Q: What surface of the target does this antibody Fv cover?

A: It covers a set of strands and neighbouring loops on the copper chaperone PCu(A)C from Alginatibacterium sediminis, where methionines and aromatic rings lie among polar side chains. All structures and binding outcomes here are computed, not measured.

Q: Here are the starting sequences, numbered sequentially along each chain rather than by an antibody scheme.

Target: MSISSFAAIEVSDGYFRATPPGAPNSAAFLNLKNTSDQTISLLSASSPIAKTTELHTMTMDGDVMQMRKLESIDVSAQSTVQLKPGGLHVMFFGLESPLVEGESQKLQLEFSDGSFQMLELPVQKVKMMH

Starting binder: VH: EVQLLESGGGLVQPGGSLRLSCAASGISSIKYDRLYWVRQAPGKGLEWIGSIIYLGGDSTYYADSAKGRFTISRDNSKNTLYLQMNSLRAEDTAVYYCAREQDFFGYYNGLWGQGTLVTVSS VL: DIQMTQSPSSLSASVGDRVTITCQASESISDGTLAWYQQKPGKAPKLLIYRDSNLYSGVPSRFSGSGSGTDFTLTISSLQPEDFATYYCQQIRYYGNPSITFGGGTKVEIK

Backbone model:
Amino acid sequence: MSISSFAAIEVSDGYFRATPPGAPNSAAFLNLKNTSDQTISLLSASSPIAKTTELHTMTMDGDVMQMRKLESIDVSAQSTVQLKPGGLHVMFFGLESPLVEGESQKLQLEFSDGSFQMLELPVQKVKMMH
Amino acid sequence: EVQLLESGGGLVQPGGSLRLSCAASGISSIKYDRLYWVRQAPGKGLEWIGSIIYLGGDSTYYADSAKGRFTISRDNSKNTLYLQMNSLRAEDTAVYYCAREQDFFGYYNGLWGQGTLVTVSS
Amino acid sequence: DIQMTQSPSSLSASVGDRVTITCQASESISDGTLAWYQQKPGKAPKLLIYRDSNLYSGVPSRFSGSGSGTDFTLTISSLQPEDFATYYCQQIRYYGNPSITFGGGTKVEIK
């Protein structure tokens, strides 16, 4: 008998932001769907593209961007949290080289249920924010 | 509206020390901004002094003219950038500007303060 | 170290003239690492162009930046009275050992 297990957090629509020429930092965006009956938190993320990775939230006041580090991102039971431009995101500091549209990069996620997910995500441009 | 205001300039004797401040307003935190100091001697062009960049902790970088004498730091709780200047020389006489660069999510912001005058003279 | 050589050091022009200022790097620089600033007497520099050719918010469309590699140009298509100022190019090194270098400046004066 074969038993398949499903990860409690389902990750979808993930991508890395293609860097503008000369930019030393980037981000990743994705959806986290919690299929379990308990809150599960994203605790950390990492990628070989950068030595420093942080979980952030962002708001805009006109053209002024305000970023804040989060210790975790909670995903309530049976809900979905979206990491998107202008909101929650994974932030990468100190890139050694640009992220080029059409390539893929690795992302590791650590969750509060003790699970890890290893993702390979495309690099894509982000729509201009207004 | 984001604004930068330098302060702490004045007259100082050669060999002396001075700490410049750059207070940011209209923004909740400068922690993730690239911040730098630029000076301009009377009648001269712009000279970069050094930068502070967040890379998981603050990393600082200096022009050769500043290494060993000047120290850049910031206090995120006060939204203030500092330039500690030691062993001052006459050639350090200049207007000192702080500058802020933010480049993320397709938004670019480059802003300078109005400067503070440092005069090093006997 | 990268040196930025601006030309000319000064020029005289009339309102309505097309003005061209050049900046040459001592070695090829990475795409997106050059900016242009305007400075009026007694005032802080103001950003005009970032990442080689992008017009900064609020800057009139008569300003444009072009070039790549070692040779860069700021153009003012029709000079206005408020454009008499000193202009600086700025190169920013982001990777490796970060640093910033300015050109020597170009003073634009009324003819």

For the first trial, is heavy-chain Gly26Ile worth making?

A: Not for binding; no change is expected. This CDR-H1 position only grazes target Gln66 as either glycine or isoleucine, so the added side chain seems to find little to grip. The starting design remains the running best.

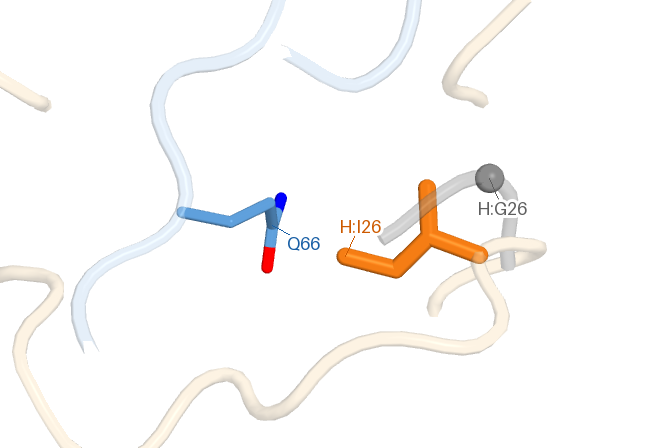
Heavy-chain Gly26Ile beside target Gln66, with the old residue in gray, the new in orange and the target in blue. Here and below, any dashes link polar atoms that lie close in one sampled model; some don't hold up in repeat predictions, and the text doesn't count them.

Q: How would heavy-chain Gln102Ser/Gly106Asp change engagement with the target?

A: Predicted engagement stays about the same, so neither mutation is kept. In CDR-H3, serine gives up glutamine's packing and hydrogen bond with target Met65, while aspartate settles against target Met128. Heavy-chain Tyr107 also leaves target Met60. The gain and losses may cancel, or each may matter little.

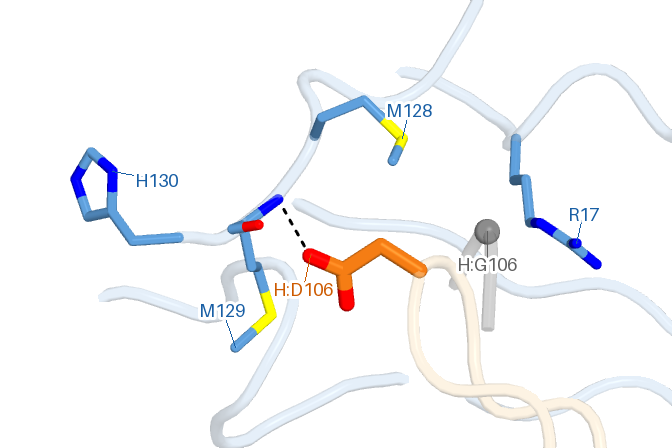
Heavy-chain Gly106Asp with target Arg17, Met128, Met129 and His130.

Q: Does heavy-chain Phe104Trp leave binding intact?

A: Yes, predicted binding is essentially untouched, and the running best stands. This CDR-H3 phenylalanine lies against target Ser26, Ala27, Met65, Met67, His89 and Met91. Tryptophan retains target Met65 and Met67 and trades the rest for Met58. Flexible methionines may accommodate the larger ring without rewarding it.

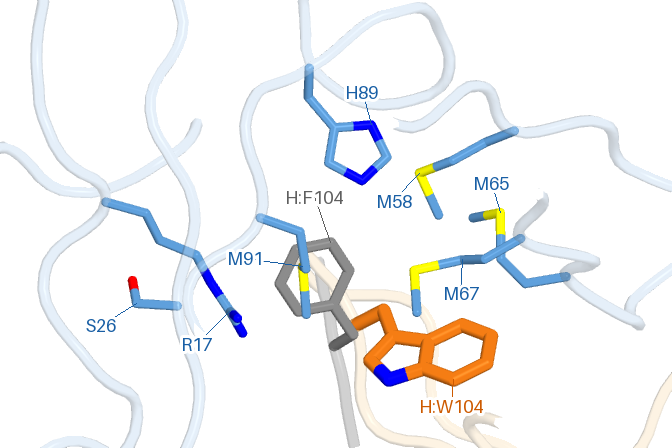
Heavy-chain Phe104Trp among target Met58, Met65, Met67, His89 and Met91.

Q: Does heavy-chain Tyr54Leu/light-chain Asp31Ser improve complementarity?

A: No, predicted binding worsens greatly, and both are dropped. In CDR-H2, leucine still meets target Phe93 but loses tyrosine's packing and hydrogen bond with target Glu54. Heavy-chain Tyr32 also loses its bond to target His56. The CDR-L1 position only brushes target Pro21 either way, which makes the heavy-chain mutation the likelier cause, though this trial cannot separate them.

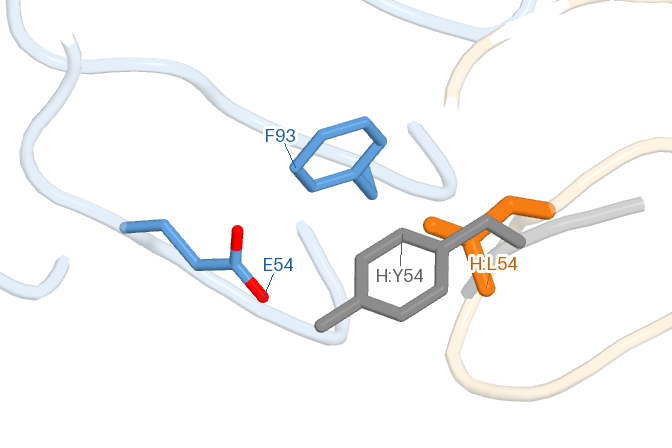
Heavy-chain Tyr54Leu with target Glu54 and Phe93.

Q: After heavy-chain Tyr32Phe/Leu55Arg, does the binder attach better than before?

A: No, it is predicted to attach far less well, so the running best is unchanged. Phenylalanine preserves the CDR-H1 packing against target His56, Met67 and Phe93, but has no hydroxyl to bond with target Glu54 and His56. In CDR-H2, arginine reaches target Gly94 while the backbone hydrogen bond to target Thr52 disappears. Either mutation could be responsible.

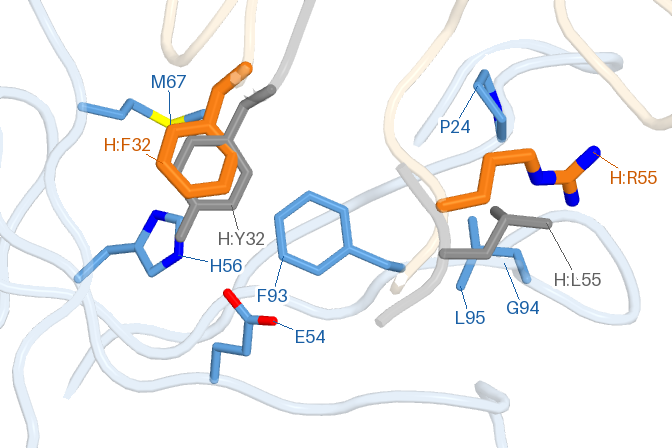
Heavy-chain Tyr32Phe/Leu55Arg with target Glu54, His56, Met67, Phe93 and Gly94.

Q: I'm thinking about heavy-chain Leu55Thr/Phe104Tyr. Is it worth it?

A: Probably, yes. A gain in binding is predicted, and this becomes the running best. Threonine keeps the backbone hydrogen bond to target Thr52 and adds packing at target Gly94. Tyrosine rests on target Met67 and Met91, a narrower footprint than phenylalanine's. Both add hydroxyls, which may suit a partly polar surface, but neither can be credited alone.

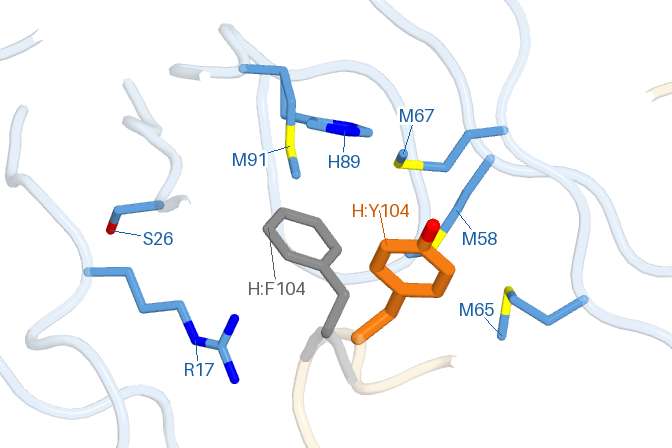
Heavy-chain Phe104Tyr among target Met58, Met65, Met67, His89 and Met91.

Q: On that design, how would heavy-chain Tyr107Glu change engagement?

A: It leaves modelled engagement about level and is not carried forward. The CDR-H3 tyrosine leans on target Met65, whereas glutamate finds no lasting partner. The binder shifts, losing heavy-chain Ser28's hydrogen bonds to target Gln66 but gaining others, including one from heavy-chain Tyr104 to target His56. These may compensate.

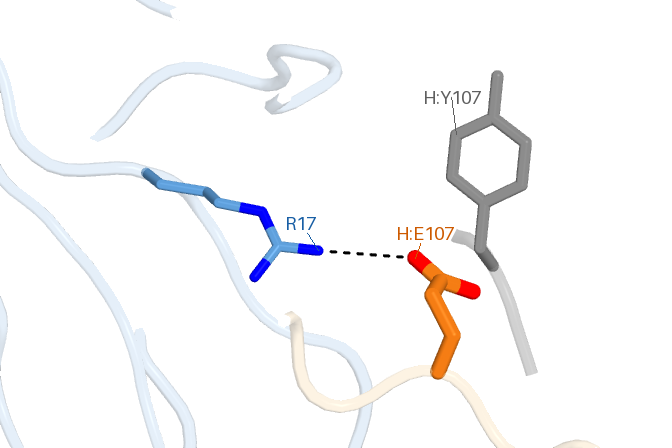
Heavy-chain Tyr107Glu with target Arg17, the old binder superimposed on the new pose.

Q: Does binding survive heavy-chain Thr55Lys/Gly56Phe intact?

A: No, the pair impairs predicted binding and is set aside. Lysine maintains threonine's contacts with target Thr52 and Gly94. Phenylalanine, like glycine, only skims target Thr52, and now also target Lys51. Heavy-chain Gln102 loses its hydrogen bond to the backbone of target Met65. Positive charge near target Lys51, or losing a flexible glycine from CDR-H2, could be unfavorable.

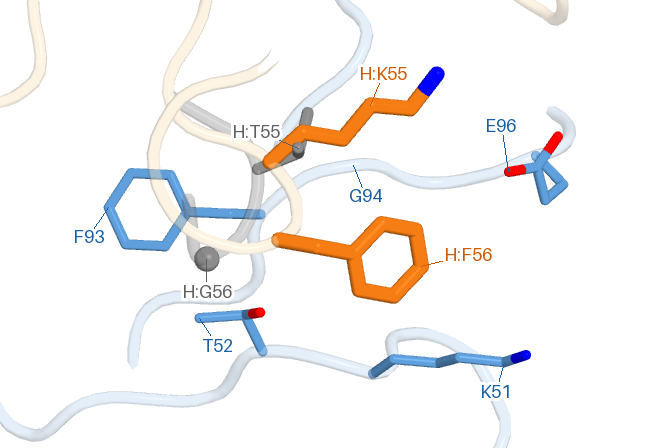
Heavy-chain Thr55Lys/Gly56Phe with target Lys51, Thr52, Phe93 and Gly94.

Q: Does heavy-chain Tyr107Leu make the interface more complementary?

A: No, computed binding is about unchanged, so tyrosine stays. Leucine sits against target Met60 instead of Met65, while heavy-chain Tyr104 picks up target Met65 and heavy-chain Gln102 loses its hydrogen bond there. Swapping one methionine contact for another looks like an even trade.

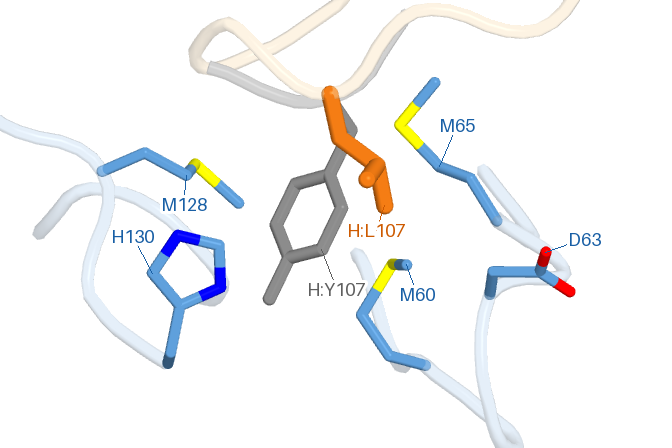
Heavy-chain Tyr107Leu with target Met60, Asp63, Met65 and Met128.

Q: Does the binder attach better with heavy-chain Gly110Asp?

A: Yes, it is predicted to attach better, and the mutation joins the running best. Neither residue at this CDR-H3 position makes a steady target contact, but the pose shifts. Heavy-chain Arg34 and Ile53 now meet target Pro24, and heavy-chain Tyr32 reaches target Lys69. Hydrogen bonds from heavy-chain Ser28 to target Gln66 and heavy-chain Tyr32 to target His56 are lost. The benefit is presumably indirect, perhaps because aspartate restricts the loop's shape more than glycine does.

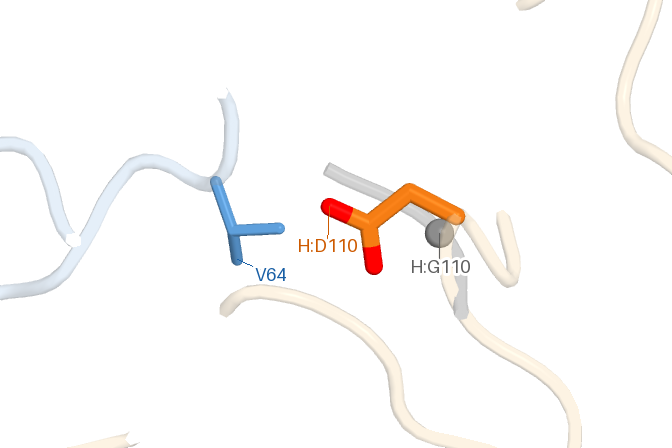
Heavy-chain Gly110Asp with target Val64, the old binder superimposed on the new pose.

Q: Is heavy-chain Asp103Glu worth adding?

A: Not for binding; no change is expected, and aspartate is retained. Both CDR-H3 acids hydrogen-bond to target Asn25 and nestle against it and target Met67. The longer glutamate also reaches target Met91. Heavy-chain Phe105 loses its backbone bond to target Arg17, but light-chain Arg51 is no longer near that like charge, so the effects may balance.

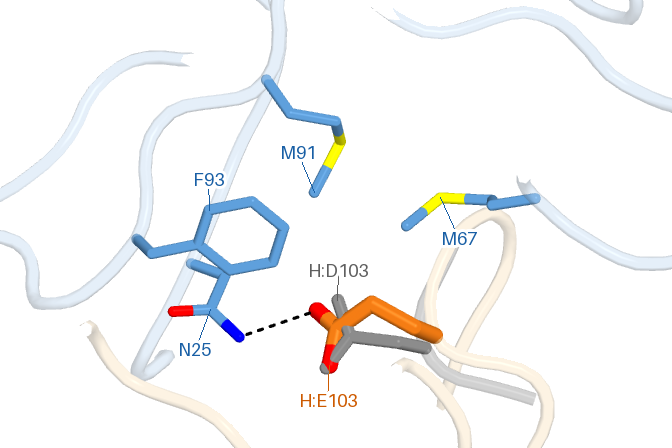
Heavy-chain Asp103Glu with target Asn25, Met67, Met91 and Phe93.

Q: What does heavy-chain Tyr54Arg do to engagement?

A: It sharply weakens predicted engagement and is discarded. Arginine keeps the backbone hydrogen bond to target Asn25 and the contact with target Phe93, but loses the hydrogen bond to target Glu54. Despite their opposite charges, no salt bridge appears. This lone mutation suggests that the site favors a hydroxyl positioned by a rigid ring.

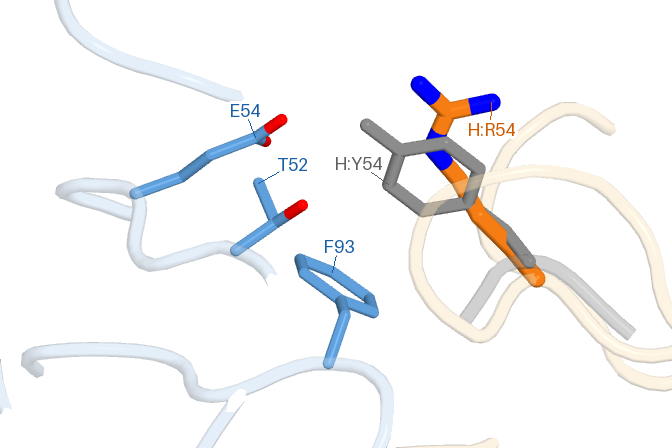
Heavy-chain Tyr54Arg with target Thr52, Glu54 and Phe93.

Q: Does heavy-chain Tyr32Thr/Gly56Asp leave binding intact?

A: No, it severely impairs predicted binding, and the running best stands. Threonine still touches target Met67 and Phe93, but loses the hydrogen bond to target Glu54 and packing with target Glu54, His56 and Lys69. Heavy-chain Tyr54 loses its bond to that glutamate too. Aspartate now lies against target Lys51, and heavy-chain Lys31 forms a salt bridge with target Glu54, apparently without making up the loss. The missing tyrosine is a plausible cause, though the mutations come together.

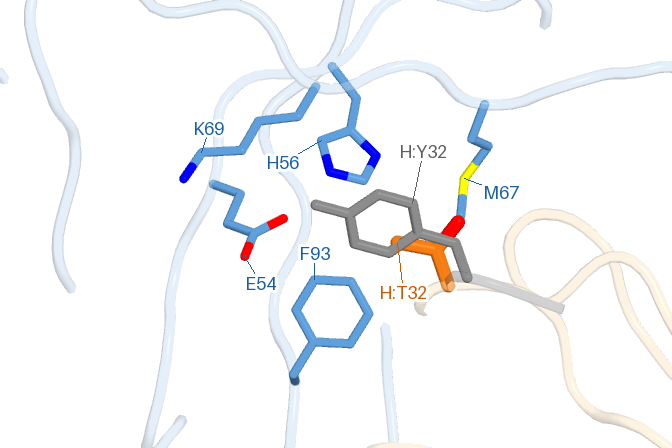
Heavy-chain Tyr32Thr with target Glu54, His56, Met67, Lys69 and Phe93.

Q: Does heavy-chain Ile53Tyr improve the fit?

A: No, modelled binding becomes much worse, so isoleucine stays. It rests against target Pro24, whereas tyrosine makes no stable target contact. Backbone hydrogen bonds from heavy-chain Thr55 to target Gly94 and heavy-chain Phe105 to target Arg17 also vanish. The ring may be too bulky for this part of CDR-H2, unsettling the loops around it.

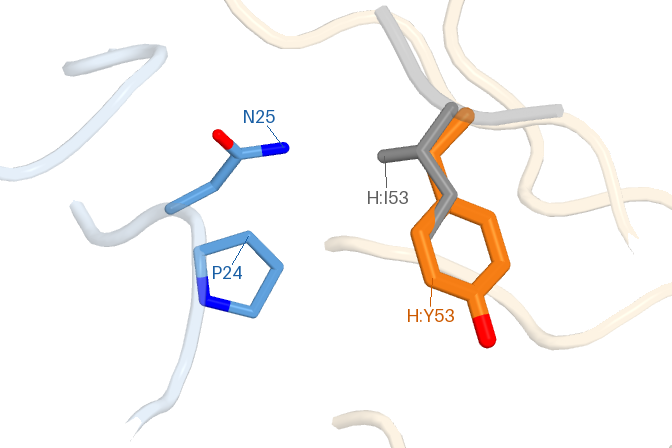
Heavy-chain Ile53Tyr with target Pro24 and Asn25.

Q: After heavy-chain Thr55Ser/Gln102Gly, is attachment any better?

A: No, the binder is expected to attach less well, and neither is kept. Serine loses threonine's backbone-to-backbone hydrogen bond with target Gly94. Glycine removes a glutamine that now only grazes the target, yet neighbouring heavy-chain Asp103 loses its hold on target Asn25. Both smaller residues could loosen their loops, and their shares are unresolved.

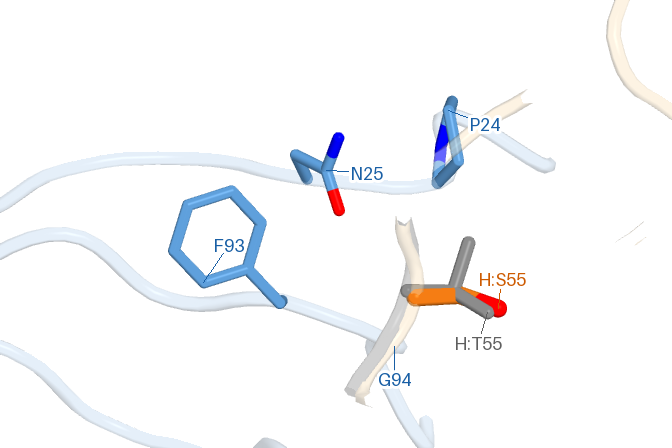
Heavy-chain Thr55Ser with target Pro24, Asn25, Phe93 and Gly94.

Q: Would heavy-chain Gln102Asp/Tyr104Trp be worthwhile?

A: Probably not; binding is predicted to fall, so the pair is dropped. Aspartate, like glutamine, has only glancing contact. Tryptophan keeps target Phe29, Met58 and His89 and adds packing at target Ala27, Pro85 and Gly86, but loses target Met67 and tyrosine's hydrogen bond to the backbone of target Gly86. Heavy-chain Asp103 again lets go of target Asn25. The lost polar contacts may outweigh the new packing, with either mutation contributing.

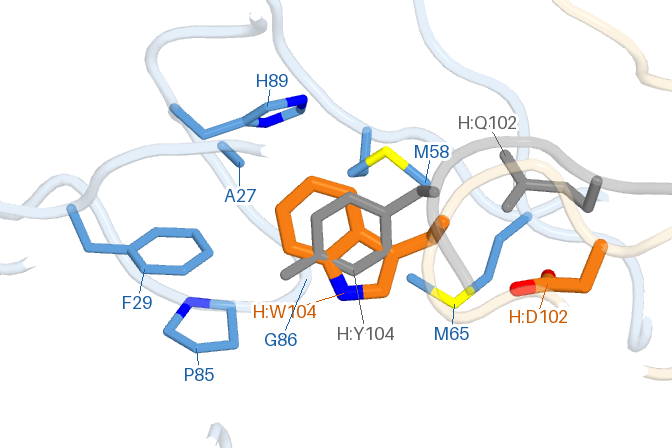
Heavy-chain Gln102Asp/Tyr104Trp with target Phe29, Met58, Met65, Gly86 and His89.

Q: How would heavy-chain Tyr107Phe affect engagement?

A: It weakens predicted engagement, and tyrosine is retained. Either ring lies against target Pro20, so the local contacts do not explain the drop. Elsewhere, heavy-chain Ile53 parts from target Pro24, which may matter. Glutamate and leucine are tolerated here before the pose shift that accompanies heavy-chain Gly110Asp, so any preference for tyrosine may depend on the pose.

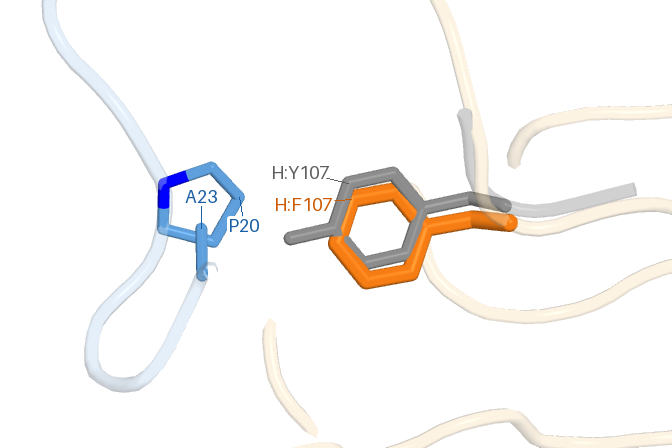
Heavy-chain Tyr107Phe with target Pro20 and Ala23.

Q: Which design is best overall?

A: The one carrying heavy-chain Leu55Thr/Phe104Tyr/Gly110Asp, with the light chain unchanged. It is predicted to bind far better than the start, and its interface is modelled with confidence.

Final binder: VH: EVQLLESGGGLVQPGGSLRLSCAASGISSIKYDRLYWVRQAPGKGLEWIGSIIYTGGDSTYYADSAKGRFTISRDNSKNTLYLQMNSLRAEDTAVYYCAREQDYFGYYNDLWGQGTLVTVSS VL: DIQMTQSPSSLSASVGDRVTITCQASESISDGTLAWYQQKPGKAPKLLIYRDSNLYSGVPSRFSGSGSGTDFTLTISSLQPEDFATYYCQQIRYYGNPSITFGGGTKVEIK

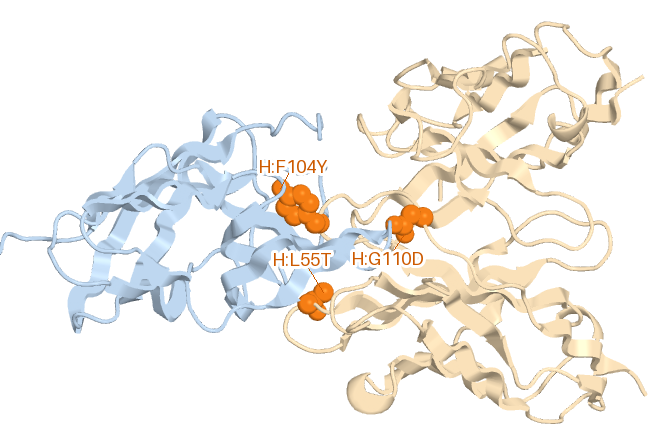
The whole final complex, with the target in pale blue, the binder in pale orange and side chains that differ from the start as orange spheres.

Q: So what does this target want from a binder?

A: The predictions favor heavy-chain Tyr32 and Tyr54, whose rings meet target Phe93 and whose hydroxyls bond to target Glu54. Every trial replacing either brings a large predicted loss, though only heavy-chain Tyr54 is changed alone. Beside them, the models favor compact, hydrophobic heavy-chain Ile53 against target Pro24, and heavy-chain Thr55 with its backbone bonded to target Gly94.

In CDR-H3, they favor an aromatic residue at heavy-chain position 104, where tyrosine lies among target Phe29, Met58, Met67 and His89 and bonds to target Gly86. Either acid serves at heavy-chain position 103, facing target Asn25, and heavy-chain Asp110 appears to help indirectly.

They argue against replacing heavy-chain Tyr32 or Tyr54, putting a bulky ring at heavy-chain position 53, or removing the hydroxyl of heavy-chain Tyr107 in the final pose. Replacing heavy-chain Gly56, or Thr55 and Gln102 in the final heavy chain, also looks unfavorable, though that evidence comes only from paired mutations.